The binder, a nanobody, covered a patch of strands and the adjoining helices and loops on the Rho-binding antiterminator from Chromatiaceae. This surface combined exposed hydrophobic side chains with acidic and basic ones.

Target sequence: MPDYIPINCNFHDQLEALATLRKQCHIFYQTMDGKIIETLDTITDIYTKNQEEFTVLGSGEIIRLDRLLEVDGQSYLEMKTSGDS

Starting binder sequence: QVQLVETGGGLVQPGGSLRLSCTASGFTLSEYLINWVRQAPGKGLEWLSSIFGSRGRTTYADSVKGRFTISRDNAKNTLYLQMNSLQPDDTAVYFCARDLLPINPEGADYWGQGTQVTVSS

Predicted complex (target, then binder):
Amino acid sequence: MPDYIPINCNFHDQLEALATLRKQCHIFYQTMDGKIIETLDTITDIYTKNQEEFTVLGSGEIIRLDRLLEVDGQSYLEMKTSGDS
Amino acid sequence: QVQLVETGGGLVQPGGSLRLSCTASGFTLSEYLINWVRQAPGKGLEWLSSIFGSRGRTTYADSVKGRFTISRDNAKNTLYLQMNSLQPDDTAVYFCARDLLPINPEGADYWGQGTQVTVSS
Repeated sequence: MPDYIPINCNFHDQLEALATLRKQCHIFYQTMDGKIIETLDTITDIYTKNQEEFTVLGSGEIIRLDRLLEVDGQSYLEMKTSGDS
Repeated sequence: QVQLVETGGGLVQPGGSLRLSCTASGFTLSEYLINWVRQAPGKGLEWLSSIFGSRGRTTYADSVKGRFTISRDNAKNTLYLQMNSLQPDDTAVYFCARDLLPINPEGADYWGQGTQVTVSS
């Protein structure tokens, strides 16, 4: 598992907003072997443990934030391409 | 066994166009995050474009936005990069890569061998 790289601050803010709203949204993330999972779920929590950040989905799934590809129509890769973080 | 093979590189004049192909074997392209990346002479790796998901969501680096188009043919398990309006600074070896992590280019687990693109008058 590669070392954690903190996600973009704007994407983090979007995740916190979704957690507050308890909005059901489409979530794309990668498994440990890189396969993409698409699910319809809510974000119920975001927390830090050992300098890594995680989200908890309504299903109970725990996902390290640097494995998220897209949440609620917002692509993490597009934020990566914005240049100046 | 997982394999990625790039083809379609060559010599082109400034302003020209070229289409690269990347054929995957041993896995289904649409189930993974796949990228085009290039390395110009004496420079590091530069991410260009990504495609993911069953609907083929795409993203582009600002340097190629509007000129390059990533696409995918699931029946042929093949990824394409259409490159238009090529300039000399687009000269590089172009790779396709399968990523384990969205952010970290060092997270790629499989790379193709690369295909050379040279833009010169």

All structures and outcomes came from computational prediction, and none was confirmed experimentally. Each trial mutated the binder and was compared with the parent sequence, the best design at that point.

## Trial 1: E31Q

In CDR1, binder Glu31 formed a salt bridge with target Lys35 and a backbone hydrogen bond with target Ile36. Predicted affinity for the E31Q variant stayed about the same, and the parent sequence was kept. Glutamine retained the backbone bond without the salt bridge, suggesting that the charge was dispensable.

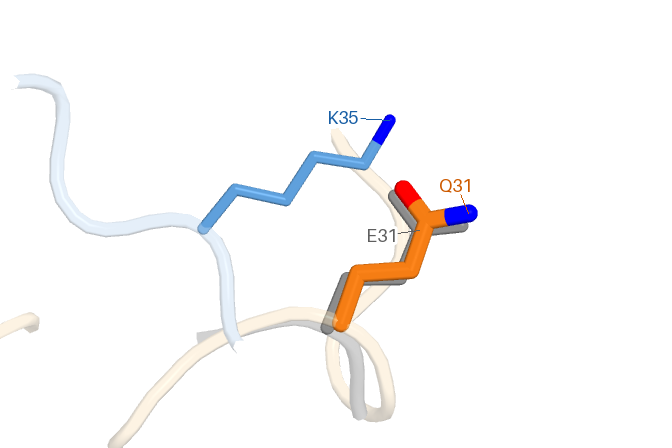
E31Q beside target Lys35, with the old side chain gray, the new one orange and the target residue blue. The close-ups each come from a single predicted structure, whose polar contacts are dashed; the text counts only contacts that most of the models share.

## Trial 2: L100T+P102G

In CDR3, Leu100 touched target Asp33, while Pro102 lay against target Asp66, Arg67 and Leu69 and hydrogen-bonded through its backbone to Lys80. The double mutant was predicted to perform on a par with the parent sequence and was not retained. Thr100 met target Gly34, and Gly102 only grazed target Gln30, so the proline's contacts appeared replaceable.

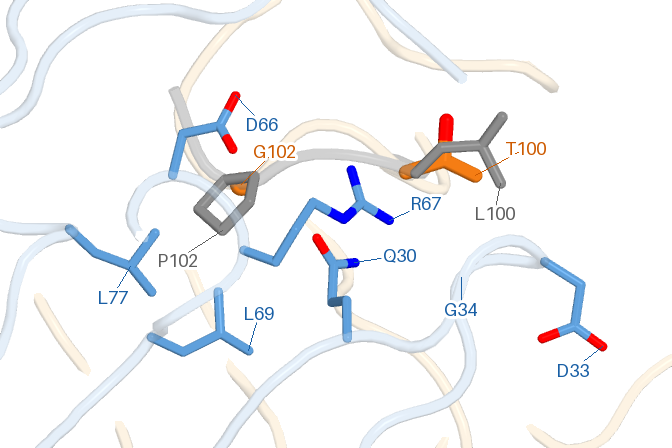
L100T+P102G with target Gln30, Asp33, Gly34, Asp66, Arg67 and Leu69.

## Trial 3: I103G

Binder Ile103 contacted target Ile7 and Asp66, with a backbone hydrogen bond to Lys80. I103G was expected to strengthen the complex and entered the parent sequence. Gly103 merely brushed target Leu77, so contacts did not explain the gain; glycine may have let CDR3 settle more favorably.

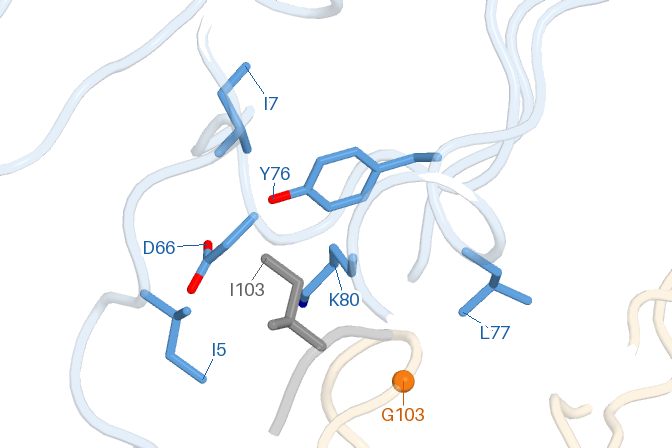
I103G with target Ile7, Asp66, Leu77 and Lys80.

## Trial 4: L100I

Binder Leu100 rested on target Asp33, and its backbone now bonded to target Arg67. Predicted affinity for L100I fell. Isoleucine shifted to target Gly34, and losses elsewhere included the bond from Pro102 to target Lys80. Branching near the backbone may have been awkward in this proline-containing loop.

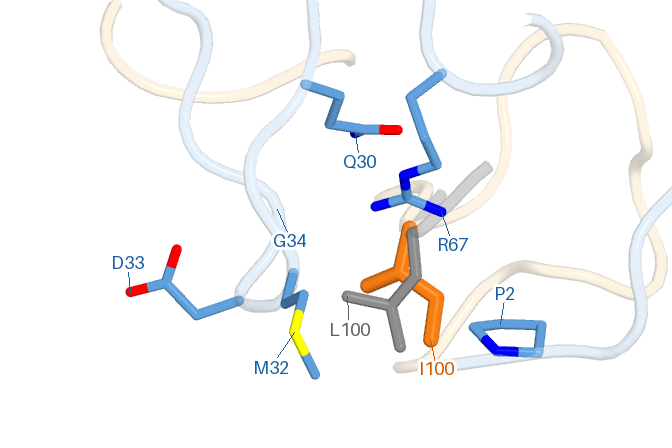
L100I with target Asp33, Gly34 and Arg67.

## Trial 5: G53I

In CDR2, Gly53 scarcely reached target Ile36. The G53I form was modelled to bind about as well as the parent sequence and was set aside. Ile53 found no stable partner. Binder Arg55 gained a salt bridge with target Glu70 while binder Leu33 lost contacts, changes that may have offset each other.

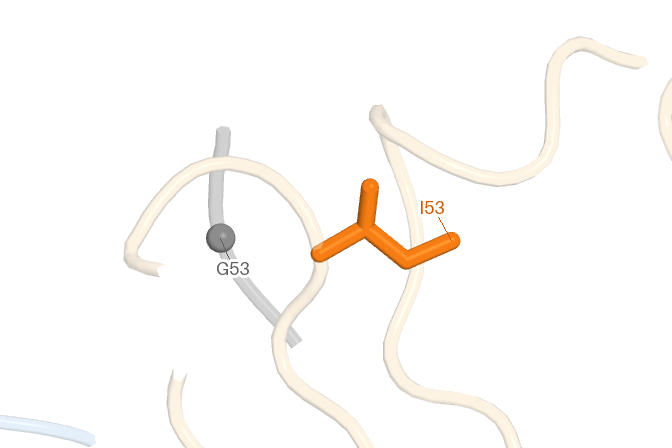
G53I, with the old binder laid onto the new pose and no target residue close enough to draw.

## Trial 6: L33H

In CDR1, Leu33 sat against target Gln30, Leu69 and Leu77. L33H was expected to weaken the complex. The variant could not be placed reliably, but a polar ring plausibly suited the two target leucines poorly.

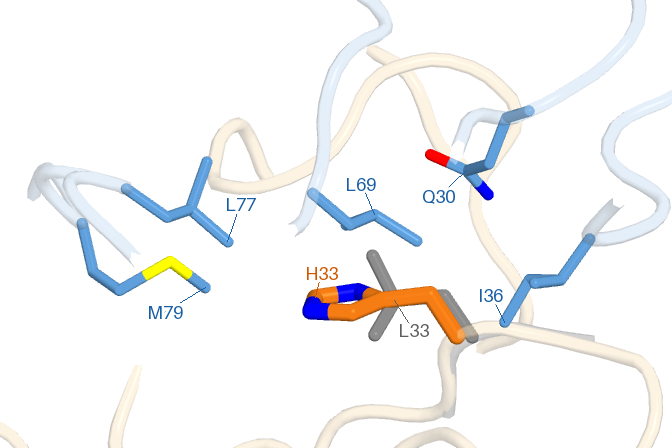
L33H with target Gln30, Leu69 and Leu77.

## Trial 7: F52L

In CDR2, Phe52 covered target Phe28, Ile36, Leu69, Glu70 and Leu77. Computed affinity for F52L went down. Its binding geometry was uncertain, although leucine probably could not span this largely hydrophobic patch as the aromatic ring had.

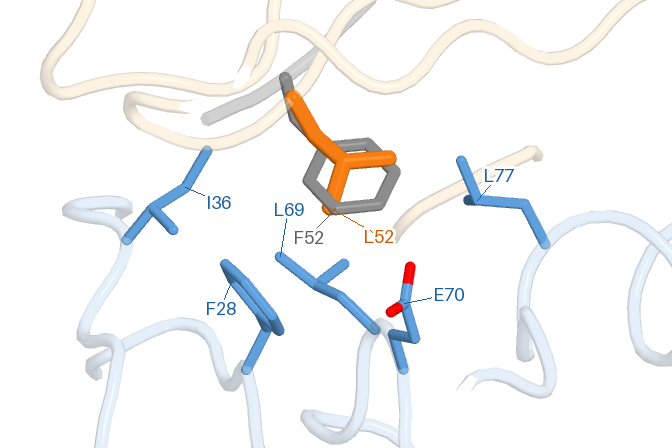
F52L with target Phe28, Ile36, Leu69, Glu70 and Leu77.

## Trial 8: L100M

This mutation replaced the binder leucine beside target Asp33 with methionine. In the prediction, L100M roughly matched the parent sequence, which was kept. Met100 reached target Asp33 and Gly34 and preserved the backbone bond to Arg67. A flexible, unbranched chain seemed tolerable, despite some lost packing elsewhere.

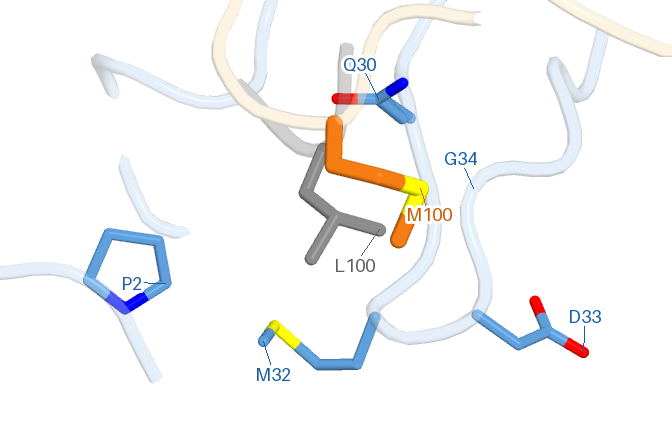
L100M with target Asp33 and Gly34.

## Trial 9: S50I+L101D

Binder Ser50 lightly touched target Leu77, and binder Leu101 contacted target Pro2, Asp66 and Arg67. S50I+L101D was expected to leave binding essentially unchanged and was not adopted. Ile50 packed against target Leu77 and Asp101 formed a salt bridge with target Arg67, gains perhaps cancelled by contacts lost at binder Leu33 and Pro102.

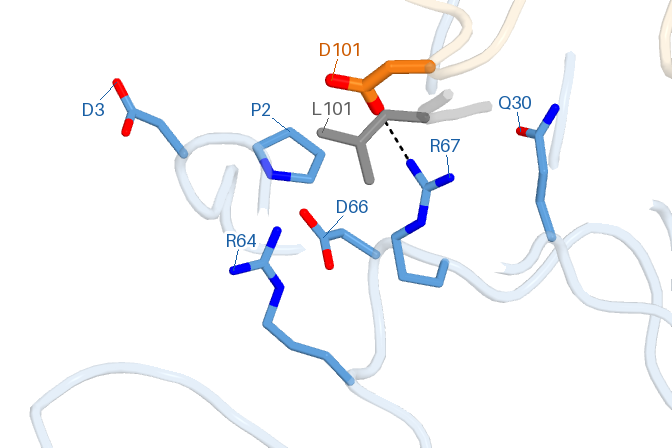
L101D with target Pro2, Asp66 and Arg67.

## Trial 10: P102D

Binder Pro102 lay against target Gln30, Arg67 and Leu69, with its backbone bonded to Lys80. Predicted affinity for P102D dropped. No dependable arrangement emerged; a carboxylate may have been costly to bury near target Leu69.

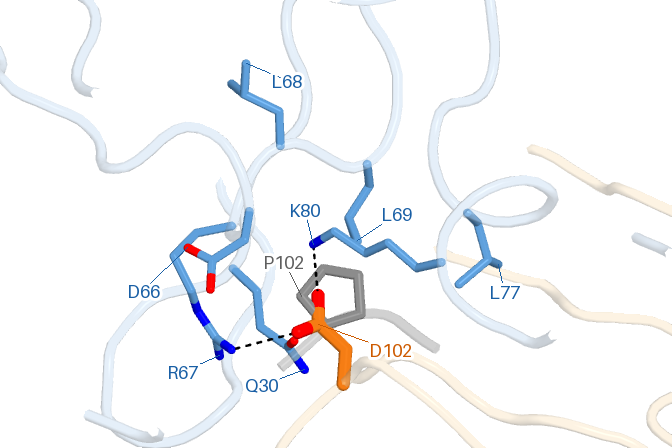
P102D with target Gln30, Arg67, Leu69 and Lys80.

## Trial 11: L33K

Lysine replaced binder Leu33, which faced target Gln30, Leu69 and Leu77. The L33K form was predicted to bind far worse than the parent sequence. Its contacts could not be assigned with confidence, but a charge against hydrophobic side chains was a likely cause.

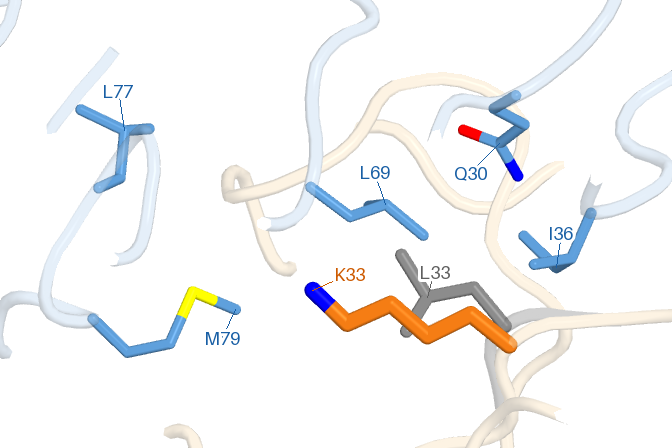
L33K with target Gln30, Ile36, Leu69 and Leu77.

## Trial 12: L33V

Valine shortened the same binder side chain opposite target Leu69 and Leu77. L33V was expected to weaken binding. The model gave no trustworthy placement, yet the result suggested that this position needed leucine's reach as well as its hydrophobicity.

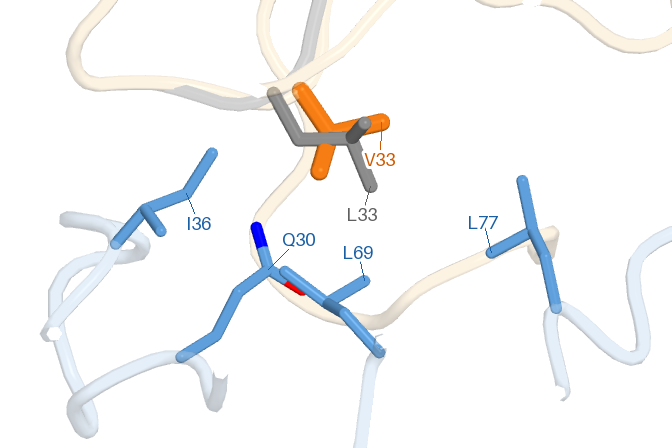
L33V with target Gln30, Ile36, Leu69 and Leu77.

## Trial 13: L100V

Binder Leu100, adjacent to target Asp33, was changed to valine. Predicted affinity declined. Like isoleucine, valine moved to target Gly34, and Pro102 lost its bond to target Lys80, again suggesting that β-branching disturbed this version of the loop.

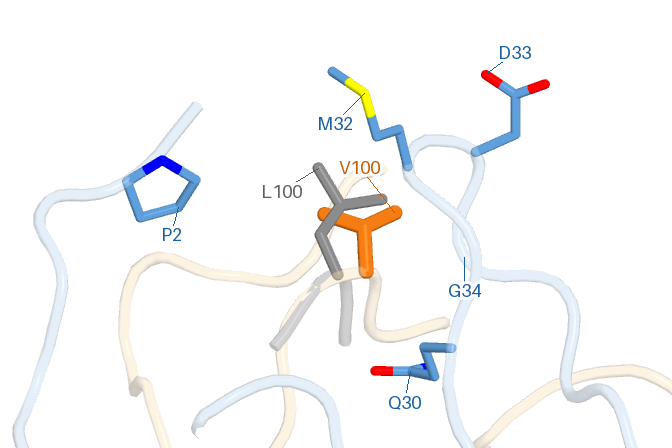
L100V with target Asp33 and Gly34.

## Trial 14: E31Y+Y32S

Binder Glu31 engaged target Lys35 and Ile36, while binder Tyr32 lay over target Gly34 and Lys35. The double mutant performed far worse than the parent sequence in the prediction. It had no reliable docked structure. Lost aromatic packing at position 32 or added bulk at 31 could have been responsible, but neither was tested alone.

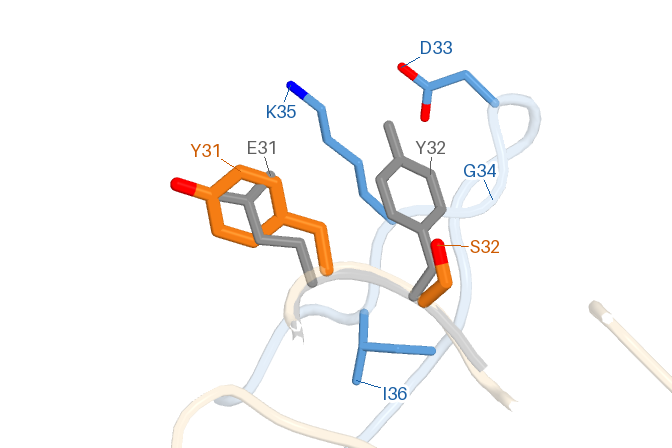
E31Y+Y32S with target Asp33, Gly34, Lys35 and Ile36.

## Trial 15: E31V+L100N

Binder Glu31 paired with target Lys35, and binder Leu100 touched target Asp33. E31V+L100N was expected to weaken the complex. Val31 kept the backbone bond to target Ile36 but lost the salt bridge, and Asn100 added hydrogen bonds to target Gly34 and Arg67. These perhaps failed to repay the packing lost at binder Leu33 and Leu101, although the two mutations' effects could not be separated.

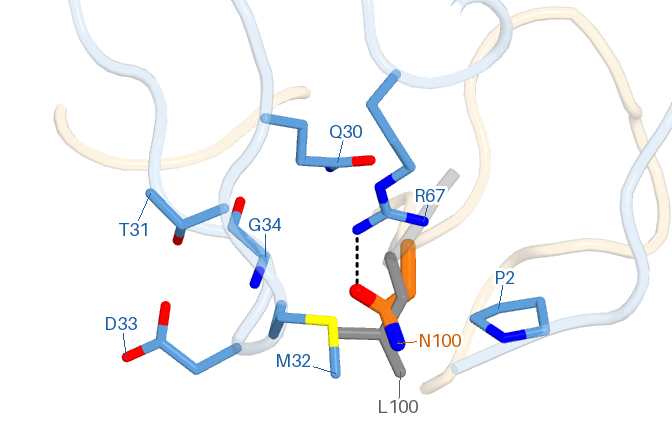
L100N with target Asp33, Gly34 and Arg67.

## Trial 16: P102A

The parent sequence still carried only I103G, with Pro102 against target Gln30, Arg67 and Leu69. Predicted affinity for P102A rose, and the mutation was carried forward. Ala102 touched target Leu77 and made a backbone hydrogen bond to Gln30, while binder Asn104 gained contacts with target Pro2 and Asp3. Removing the proline ring frees a backbone amide, which may have allowed the loop to reseat.

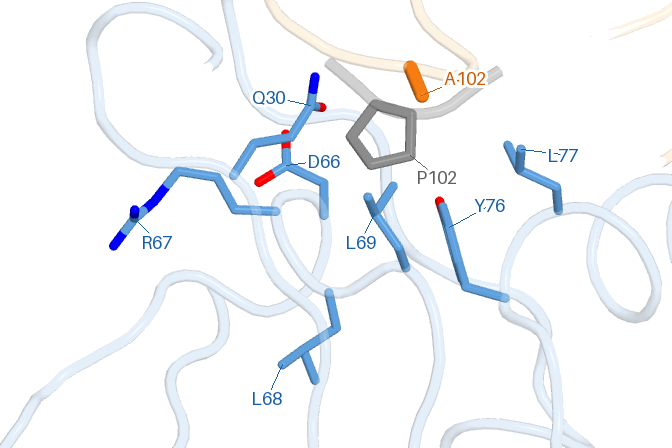
P102A with target Gln30, Arg67, Leu69 and Leu77.

## Trial 17: R57K+L100I

In CDR2, Arg57 formed a salt bridge with target Glu70; in CDR3, Leu100 rested on target Asp33. The R57K+L100I form was predicted to outperform the parent sequence and replaced it. Lys57 kept the salt bridge and lay against target Phe28, Ile100 touched both target Asp33 and Gly34, and binder Glu106 reached target Pro2. Since L100I had been unfavorable earlier, either the Ala102 loop accommodated it or R57K outweighed its cost; neither mutation could be credited alone.

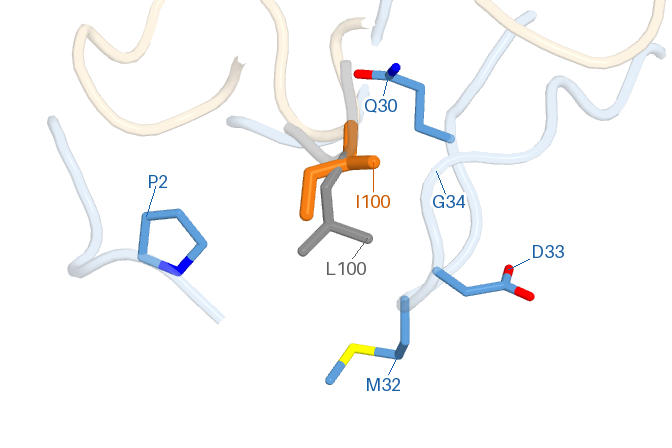
L100I with target Pro2, Asp33 and Gly34.

## The resulting design

The best design carried R57K+L100I+P102A+I103G. It was predicted to bind far better than the starting sequence, with moderate confidence in the modelled interface.

Final binder sequence: QVQLVETGGGLVQPGGSLRLSCTASGFTLSEYLINWVRQAPGKGLEWLSSIFGSRGKTTYADSVKGRFTISRDNAKNTLYLQMNSLQPDDTAVYFCARDILAGNPEGADYWGQGTQVTVSS

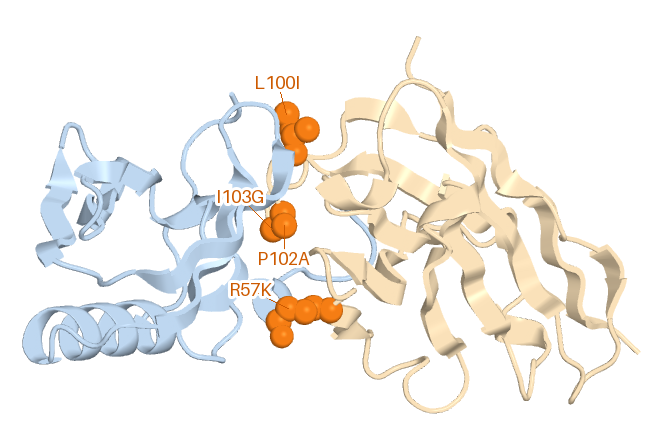
The final complex, with the target pale blue, the binder pale orange and side chains that differ from the start as orange spheres.

## What the target wanted from a binder

The predictions favored a hydrophobic center, with binder Leu33 and aromatic Phe52 covering target Leu69 and Leu77, and the ring extending to Phe28 and Ile36. Around it, binder Glu31 and Tyr32 lay along target Gly34 to Ile36, although the charge at 31 appeared optional, and a basic residue at binder position 57 paired with target Glu70.

In CDR3, the predictions favored small residues, alanine at 102 and glycine at 103, with the backbone bonding to target Gln30. Hydrophobic side chains at 100 and 101 completed the interface, though aspartate at 101 was tolerated alongside S50I.

The predictions argued against polar, charged or shorter residues at binder position 33, leucine at 52, aspartate at 102, and the pairs E31Y+Y32S and E31V+L100N. Isoleucine and valine at 100 were also disfavored while Pro102 remained.